# A minibinder against an SP-RING-type domain

A tryptophan on one of the target's helices marked this site, with a leucine-rich surface and a short β-strand nearby. The target was a metazoan SP-RING-type domain-containing protein, and the binder had 68 residues. All structures here were modeled, so every effect on binding is a prediction rather than a measurement.

Target sequence: KRWFQSNNDDSIQQTGILVSLKCPITFKRIQLPARGADCKHIQCFDLQSYLQLNCDRGTWRCPVCNNSAQLEGLEVDQYIWGILSGVNNNKMEVEEITIDPSANWKAHSRETDEEASLSSF

Starting binder: QNVRFRSKAEVLRFMSRMPVSVPAPYLDENGRPRPDAERRPMNLDALSPEQRRDVDAVADLMLRLFSQ

Structure prediction before any mutation:
């Protein structure tokens, strides 16, 4: 197992981005993941929740980056949607995932200090 | 925003034109979406049953919220 290596510059680079499966509006599991066309982040919000937030004089701005995300400019993230469909259908207790540049993903657990074995990055 | 719908069929046509970002590789070496990532219209007929339920739930909501 990897132990603490704060001064190590090993050639092994663990690359990946941490992504939440919870909607930043409600903090509940995303069902249909969406973004605005101008968003520069992978994090999604839940489409249904976004519509409800904005239906009565909303600003129509992404809750993650505050860029304009008008109804006509919304996009669905098919990659995250596939992951969510599997996680939701199997009732998995996964709140966060890590995605690497090749679009491989893995669940990120926050239950114990076992996260520390991966935190050297 | 001024988009309004008269029927669920109209909503589903609107949703079918929403872009979906296609899967990998769509990230750069910094973990950000590539600017040239492919986008295509949503193909409702190709969705899994779970995804179709997601679409149907949103479509019902959109009709309720933005009806003419």
């Amino acid at each position: 197992k990897r132990w603490f290596q704060s001064n190590n510059d090993d050639s092994i680079q663990q690359t990946g981005i941490l992504v939440s499966l919870k909607c930043p509006i409600t903090f509940k599991r995303i069902q249909l993941p969406a973004r605005g066309a101008d968003c520069k982040h992978i994090q999604c919000f839940d489409l249904q929740s976004y519509l409800q937030l904005n239906c009565d004089r909303g600003t129509w701005r992404c809750p993650v980056c505050n860029n304009s995300a008008q109804l006509e400019g919304l996009e669905v993230d098919q990659y995250i949607w596939g992951i969510l469909s599997g996680v939701n259908n199997n009732k998995m207790e996964v709140e966060e995932i890590t995605i690497d540049p090749s679009a491989n993903w893995k669940a990120h657990s926050r239950e114990t200090d076992e996260e520390a074995s991966l935190s050297s990055f | 925003q001024n988009v309004r719908f008269r029927s669920k069929a109209e909503v589903l046509r609107f949703m079918s034109r929403m872009p979906v970002s296609v899967p990998a590789p769509y990230l750069d070496e910094n973990g950000r979406p590539r600017p040239d990532a492919e986008r295509r219209p949503m193909n409702l007929d190709a969705l899994s049953p779970e995804q179709r339920r997601d679409v149907d739930a949103v479509a019902d909501l959109m009709l309720r919220l933005f009806s003419q």

Each mutant was built on the running best and compared with it.

## The paired strands and their flanks

In silico, S21I/P33I raised affinity for the target. Binder Ile21 kept the serine's backbone hydrogen bonds to target Val76 and Gln78. Binder Pro33 had lacked a steady contact, whereas Ile33 lay against target Arg35, Lys40 and His41 and formed a backbone hydrogen bond with Lys40. Unlike proline, isoleucine has a backbone NH to donate, which may have helped, though neither mutation was tested alone. Both were carried forward.

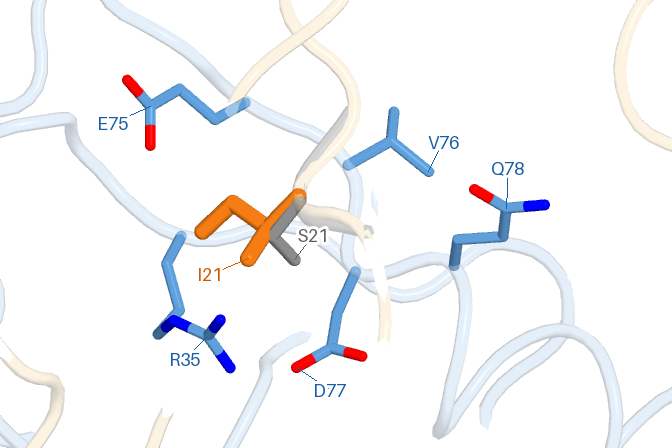
S21I near target Val76 and Gln78, with the old side chain in gray, the new one in orange and target residues in blue. Each close-up shows one of several predicted models, with close polar atoms joined by dashes; the text goes by what most predictions agree on, which may be fewer bonds.

As a variant of the running best, P19N/R39T was a weaker predicted binder. Binder Asn19 preserved the proline's contact with target Glu75 and its backbone bond to Val76. Binder Arg39 had formed a salt bridge with Glu75, which the short, uncharged threonine only grazed. That lost charge pair was the likelier cause.

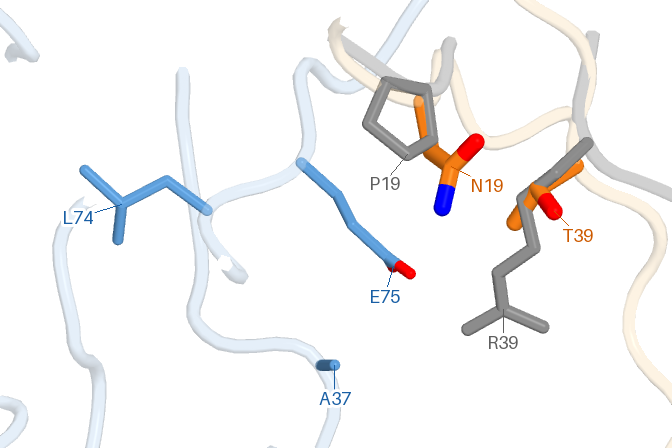
P19N/R39T beside target Ala37, Leu74 and Glu75.

Our model estimated that F14M/M18V diminished binding. Binder Phe14 had rested on target Leu71 and Glu72, but methionine found no stable partner. Binder Met18 had reached target Leu74, which the shorter valine merely brushed. Both changes probably thinned the hydrophobic packing.

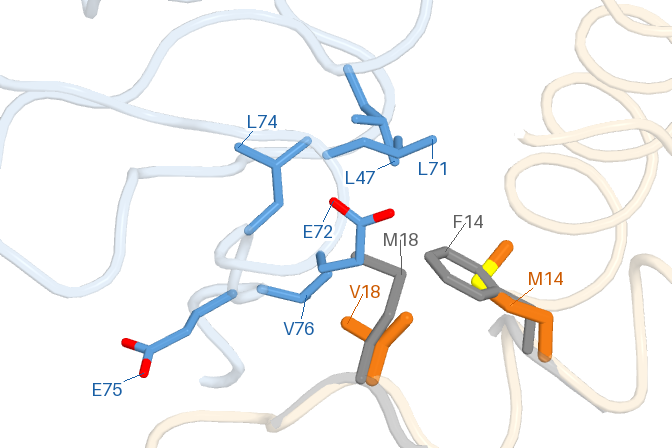
F14M/M18V near target Leu71, Glu72 and Leu74.

I33L/R39V was evaluated for binding, and the prediction was strongly unfavorable. Binder Leu33 still met target Arg35, Lys40 and His41 but lost the backbone bond to Lys40, while Val39 gave up the salt bridge to target Glu75. Two polar anchors thus went together, which may explain the size of the drop.

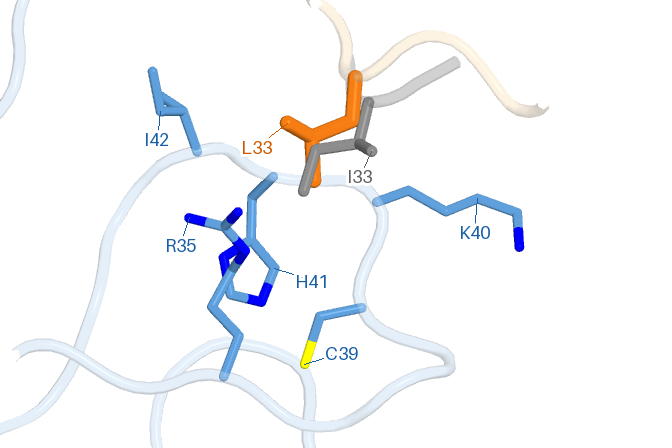
I33L against target Arg35, Lys40 and His41.

## The helical face and surrounding contacts

For D54V/F66Y, the predicted effect was unfavorable for binding. Binder Asp54 had touched target Leu32 and hydrogen-bonded to Trp81; valine met Gln31 and Leu32 but left the tryptophan. Binder Tyr66 kept the phenylalanine's contacts with target Cys55 and Trp60 and added hydrogen bonds to the backbone of Leu51 and Cys55. These apparently did not offset the loss at Trp81.

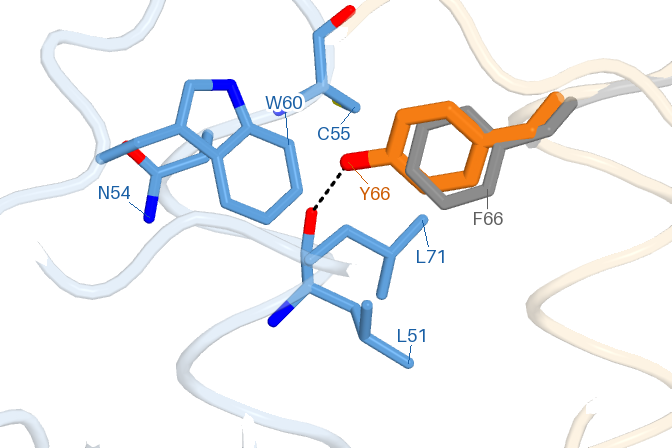
F66Y among target Leu51, Cys55 and Trp60.

The binder bearing Y26A/V58Y fell far short of the running best in the model. Alanine removed binder Tyr26's hydrogen bond to target Asp77 and its packing with Ile42 and Tyr79. Binder Tyr58 retained the valine's contacts with target Leu32, Leu47 and Gln48 and added Leu51, but binder Phe14 came away from target Leu71. The large ring may have crowded the helical face.

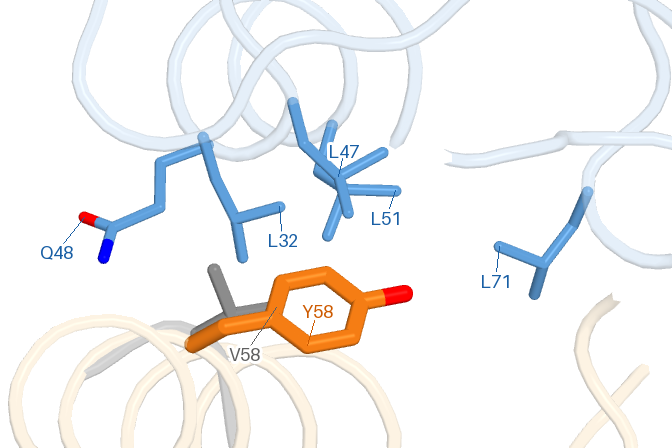
V58Y facing target Leu32, Leu47, Gln48 and Leu51.

In silico, F14M/I33V lowered affinity for the target. Binder Met14 again failed to replace the phenylalanine on target Leu71 and Glu72. Binder Val33 held on to target Lys40, backbone bond included, but no longer reached Arg35 or His41. Lost packing at either position could have been responsible.

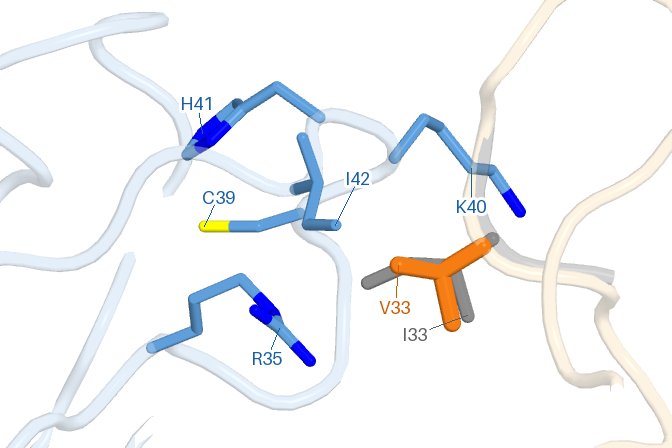
I33V near target Arg35, Lys40 and His41.

Relative to the running best, D54G/V58Y was predicted to be a much weaker binder. Binder Gly54 lost the hydrogen bond to target Trp81 and scarcely met Leu32; glycine also tends to destabilize helices. Binder Tyr58 again extended to target Leu51. Its presence in two large declines suggested a poor fit, without isolating it.

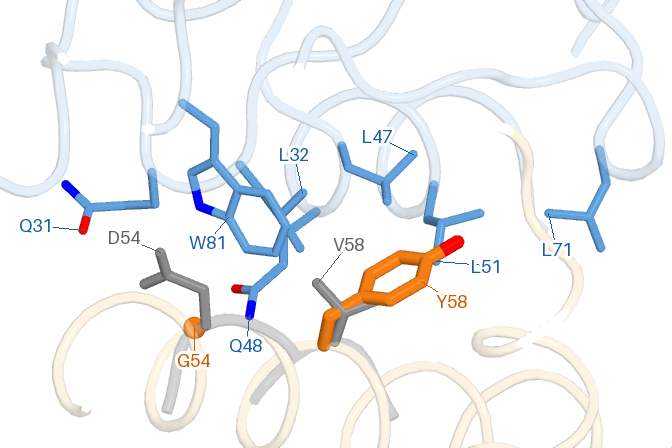
D54G/V58Y near target Leu32, Leu47, Leu51 and Trp81.

Our model estimated that F14L/L61Y sharply diminished binding. Binder Leu14 kept only a faint touch on target Leu71. Binder Leu61 had sat against target Gln48, Leu51 and Gln52; tyrosine hydrogen-bonded to Gln52 but left Leu51. Binder Met18 also slipped off target Leu74. The new polar bond seemed a poor trade for this nonpolar packing.

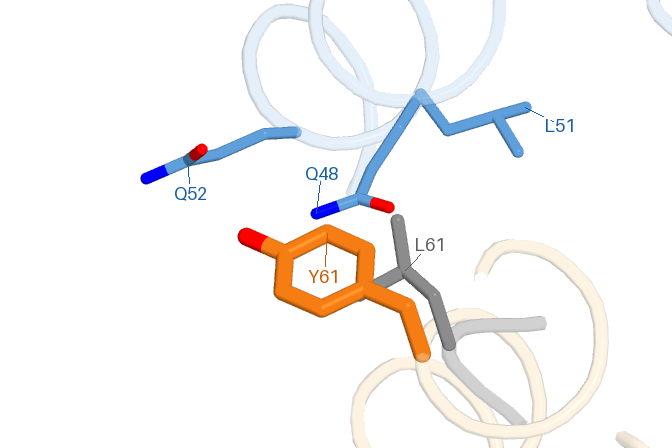
L61Y beside target Gln48, Leu51 and Gln52.

When R39V/R53A was evaluated, the computed call on binding was unfavorable. Binder Val39 could not sustain the salt bridge to target Glu75. Binder Arg53 had only skimmed target Asn89, so alanine removed little there, and the missing salt bridge was the more plausible explanation.

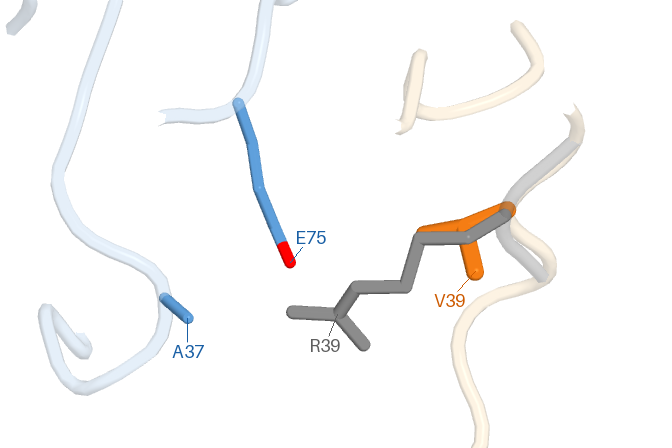
R39V near target Ala37 and Glu75.

## The tryptophan patch, strand and rim

For P25G/Q51W, the predicted effect was favorable for binding. Binder Gly25 gave up only a marginal contact with target Pro101. Binder Gln51 had already touched target Trp81, and Trp51 covered both Trp81 and Gln78, while binder Glu50 gained a hydrogen bond to target Ser85. The broad indole plausibly buried more surface, although the glycine may also have contributed. Both mutations joined the running best.

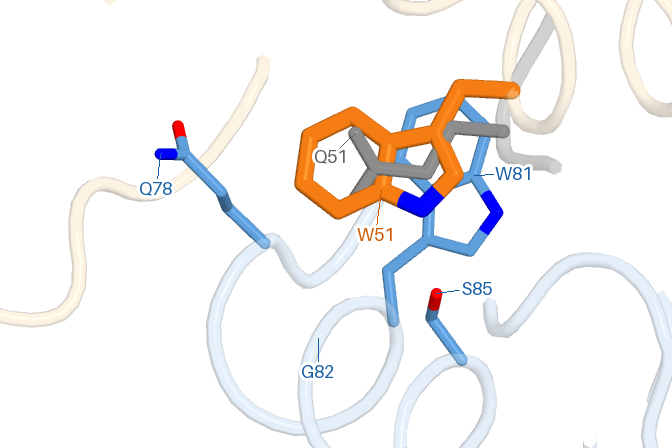
Q51W beside target Gln78, Trp81 and Ser85.

The binder bearing V20P/R39N was predicted to underperform the running best by a wide margin. Binder Pro20 still touched target Gln78, as valine had, but the flanking Pro19 and Ile21 lost backbone bonds to target Val76 and Gln78, respectively. Proline probably distorted the strand pairing, while binder Asn39 forfeited the salt bridge to target Glu75.

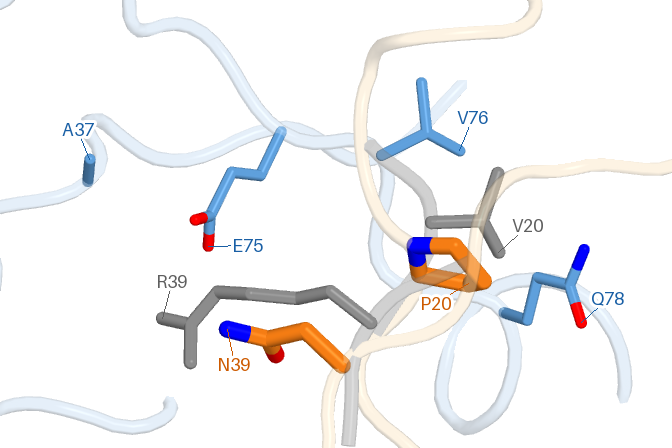
V20P/R39N along target Glu75, Val76 and Gln78.

In silico, N30W/G31W left affinity about the same. Both original binder residues had made only glancing contacts around target Trp3. Binder Trp30 found no steady partner, while Trp31 settled against target Ile17 and Pro101, and Ile33 lost target His41. Extra bulk at this rim seemed to bring no net benefit, and the mutant was not kept.

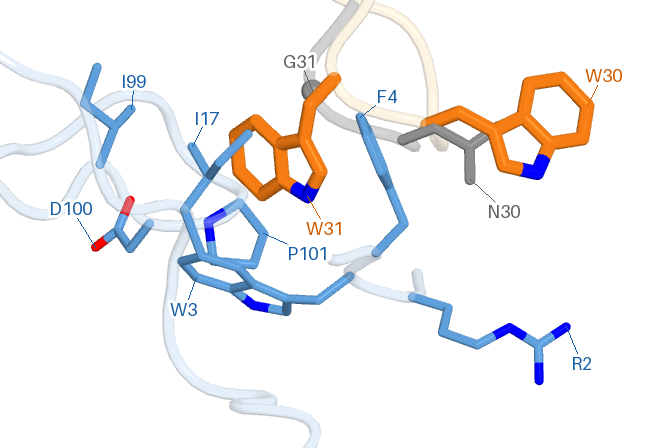
N30W/G31W near target Trp3, Ile17 and Pro101.

As a variant of the running best, P19A/L61K was a far weaker binder in the model. Binder Ala19 preserved the contacts with target Glu75 and Val76. Binder Lys61, like the earlier tyrosine, hydrogen-bonded to target Gln52 but abandoned Leu51. This reinforced the inference that the position needed leucine's nonpolar fit.

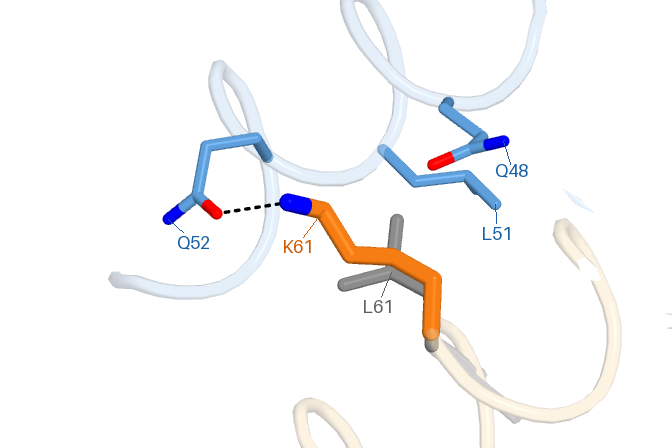
L61K beside target Gln48, Leu51 and Gln52.

Our model estimated that I33L/F66H greatly diminished binding. Binder Leu33 retained only target Arg35, losing His41 and Lys40 along with the backbone bond. The smaller, more polar His66 lost the phenylalanine's hold on target Cys55 and Trp60. Two separate patches appeared to loosen at once.

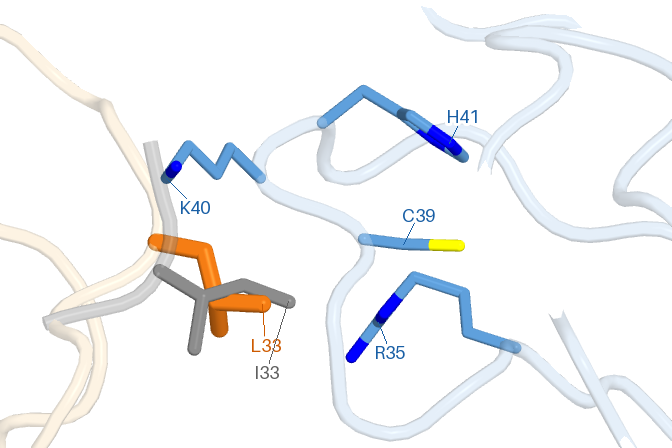
I33L near target Arg35, Lys40 and His41.

Y26E/D28I was evaluated next, and the predicted effect on binding was neutral. Binder Glu26 lost the tyrosine's contacts with target Asp77 and Tyr79. Binder Asp28 had hardly reached target Trp3, whereas Ile28 nestled against Ile42, Ile99 and Ala103. The new hydrophobic contacts may have balanced the loss. The running best stayed unchanged.

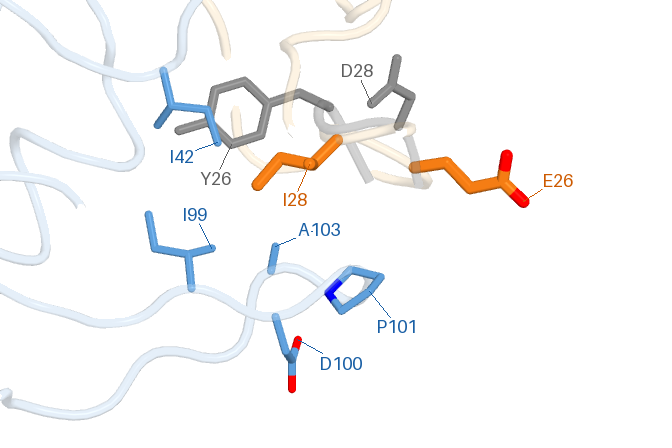
Y26E/D28I near target Ile42, Ile99 and Ala103, with the old binder laid onto the new pose.

For N30A/A57K, the computed effect was also neutral for binding. Binder position 30 exchanged a faint contact with target Trp3 for one with Ile17. Binder Lys57 only brushed target Gln31 and Gln48, much as alanine had brushed Gln48. Both positions appeared peripheral, and neither mutation was kept.

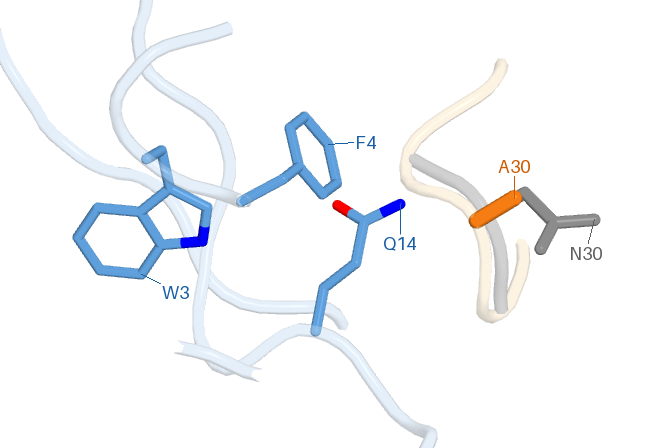
N30A near target Trp3, Phe4 and Gln14.

## The whole interface

The best design overall carried S21I/P25G/P33I/Q51W. It was predicted to bind far better than the starting design, and its interface was modeled with confidence.

Final binder: QNVRFRSKAEVLRFMSRMPVIVPAGYLDENGRIRPDAERRPMNLDALSPEWRRDVDAVADLMLRLFSQ

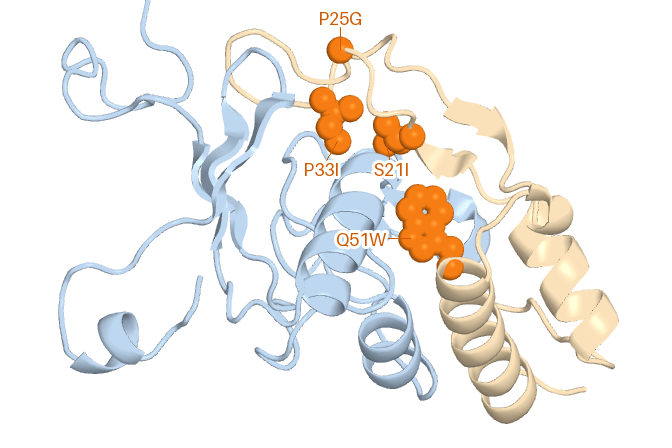
The final complex, with the target in pale blue, the binder in pale orange and side chains that differ from the start as orange spheres.

Because mutations came in pairs, preferences at single positions remained inferences. The predictions favored a binder strand paired by its backbone with target Val76 and Gln78, with binder Arg39 reaching target Glu75. Around target Trp81, they favored a large aromatic at binder position 51 and the hydrogen-bonding Asp54. Isoleucine at binder position 33 suited target Arg35, Lys40 and His41 better than the alternatives tried.

On the hydrophobic face, the predictions favored binder Phe14 against target Leu71, a compact Val58 against Leu32 and Leu47, Leu61 against Leu51, and Phe66 against Cys55 and Trp60. Binder Tyr26 seemed dispensable when nearby packing replaced it, and positions 30, 31 and 57 tolerated change. The changes to avoid, by these predictions, were proline at binder position 20, a short neutral residue at 39, a bulky ring at 58, and polar side chains that traded hydrophobic packing for a hydrogen bond.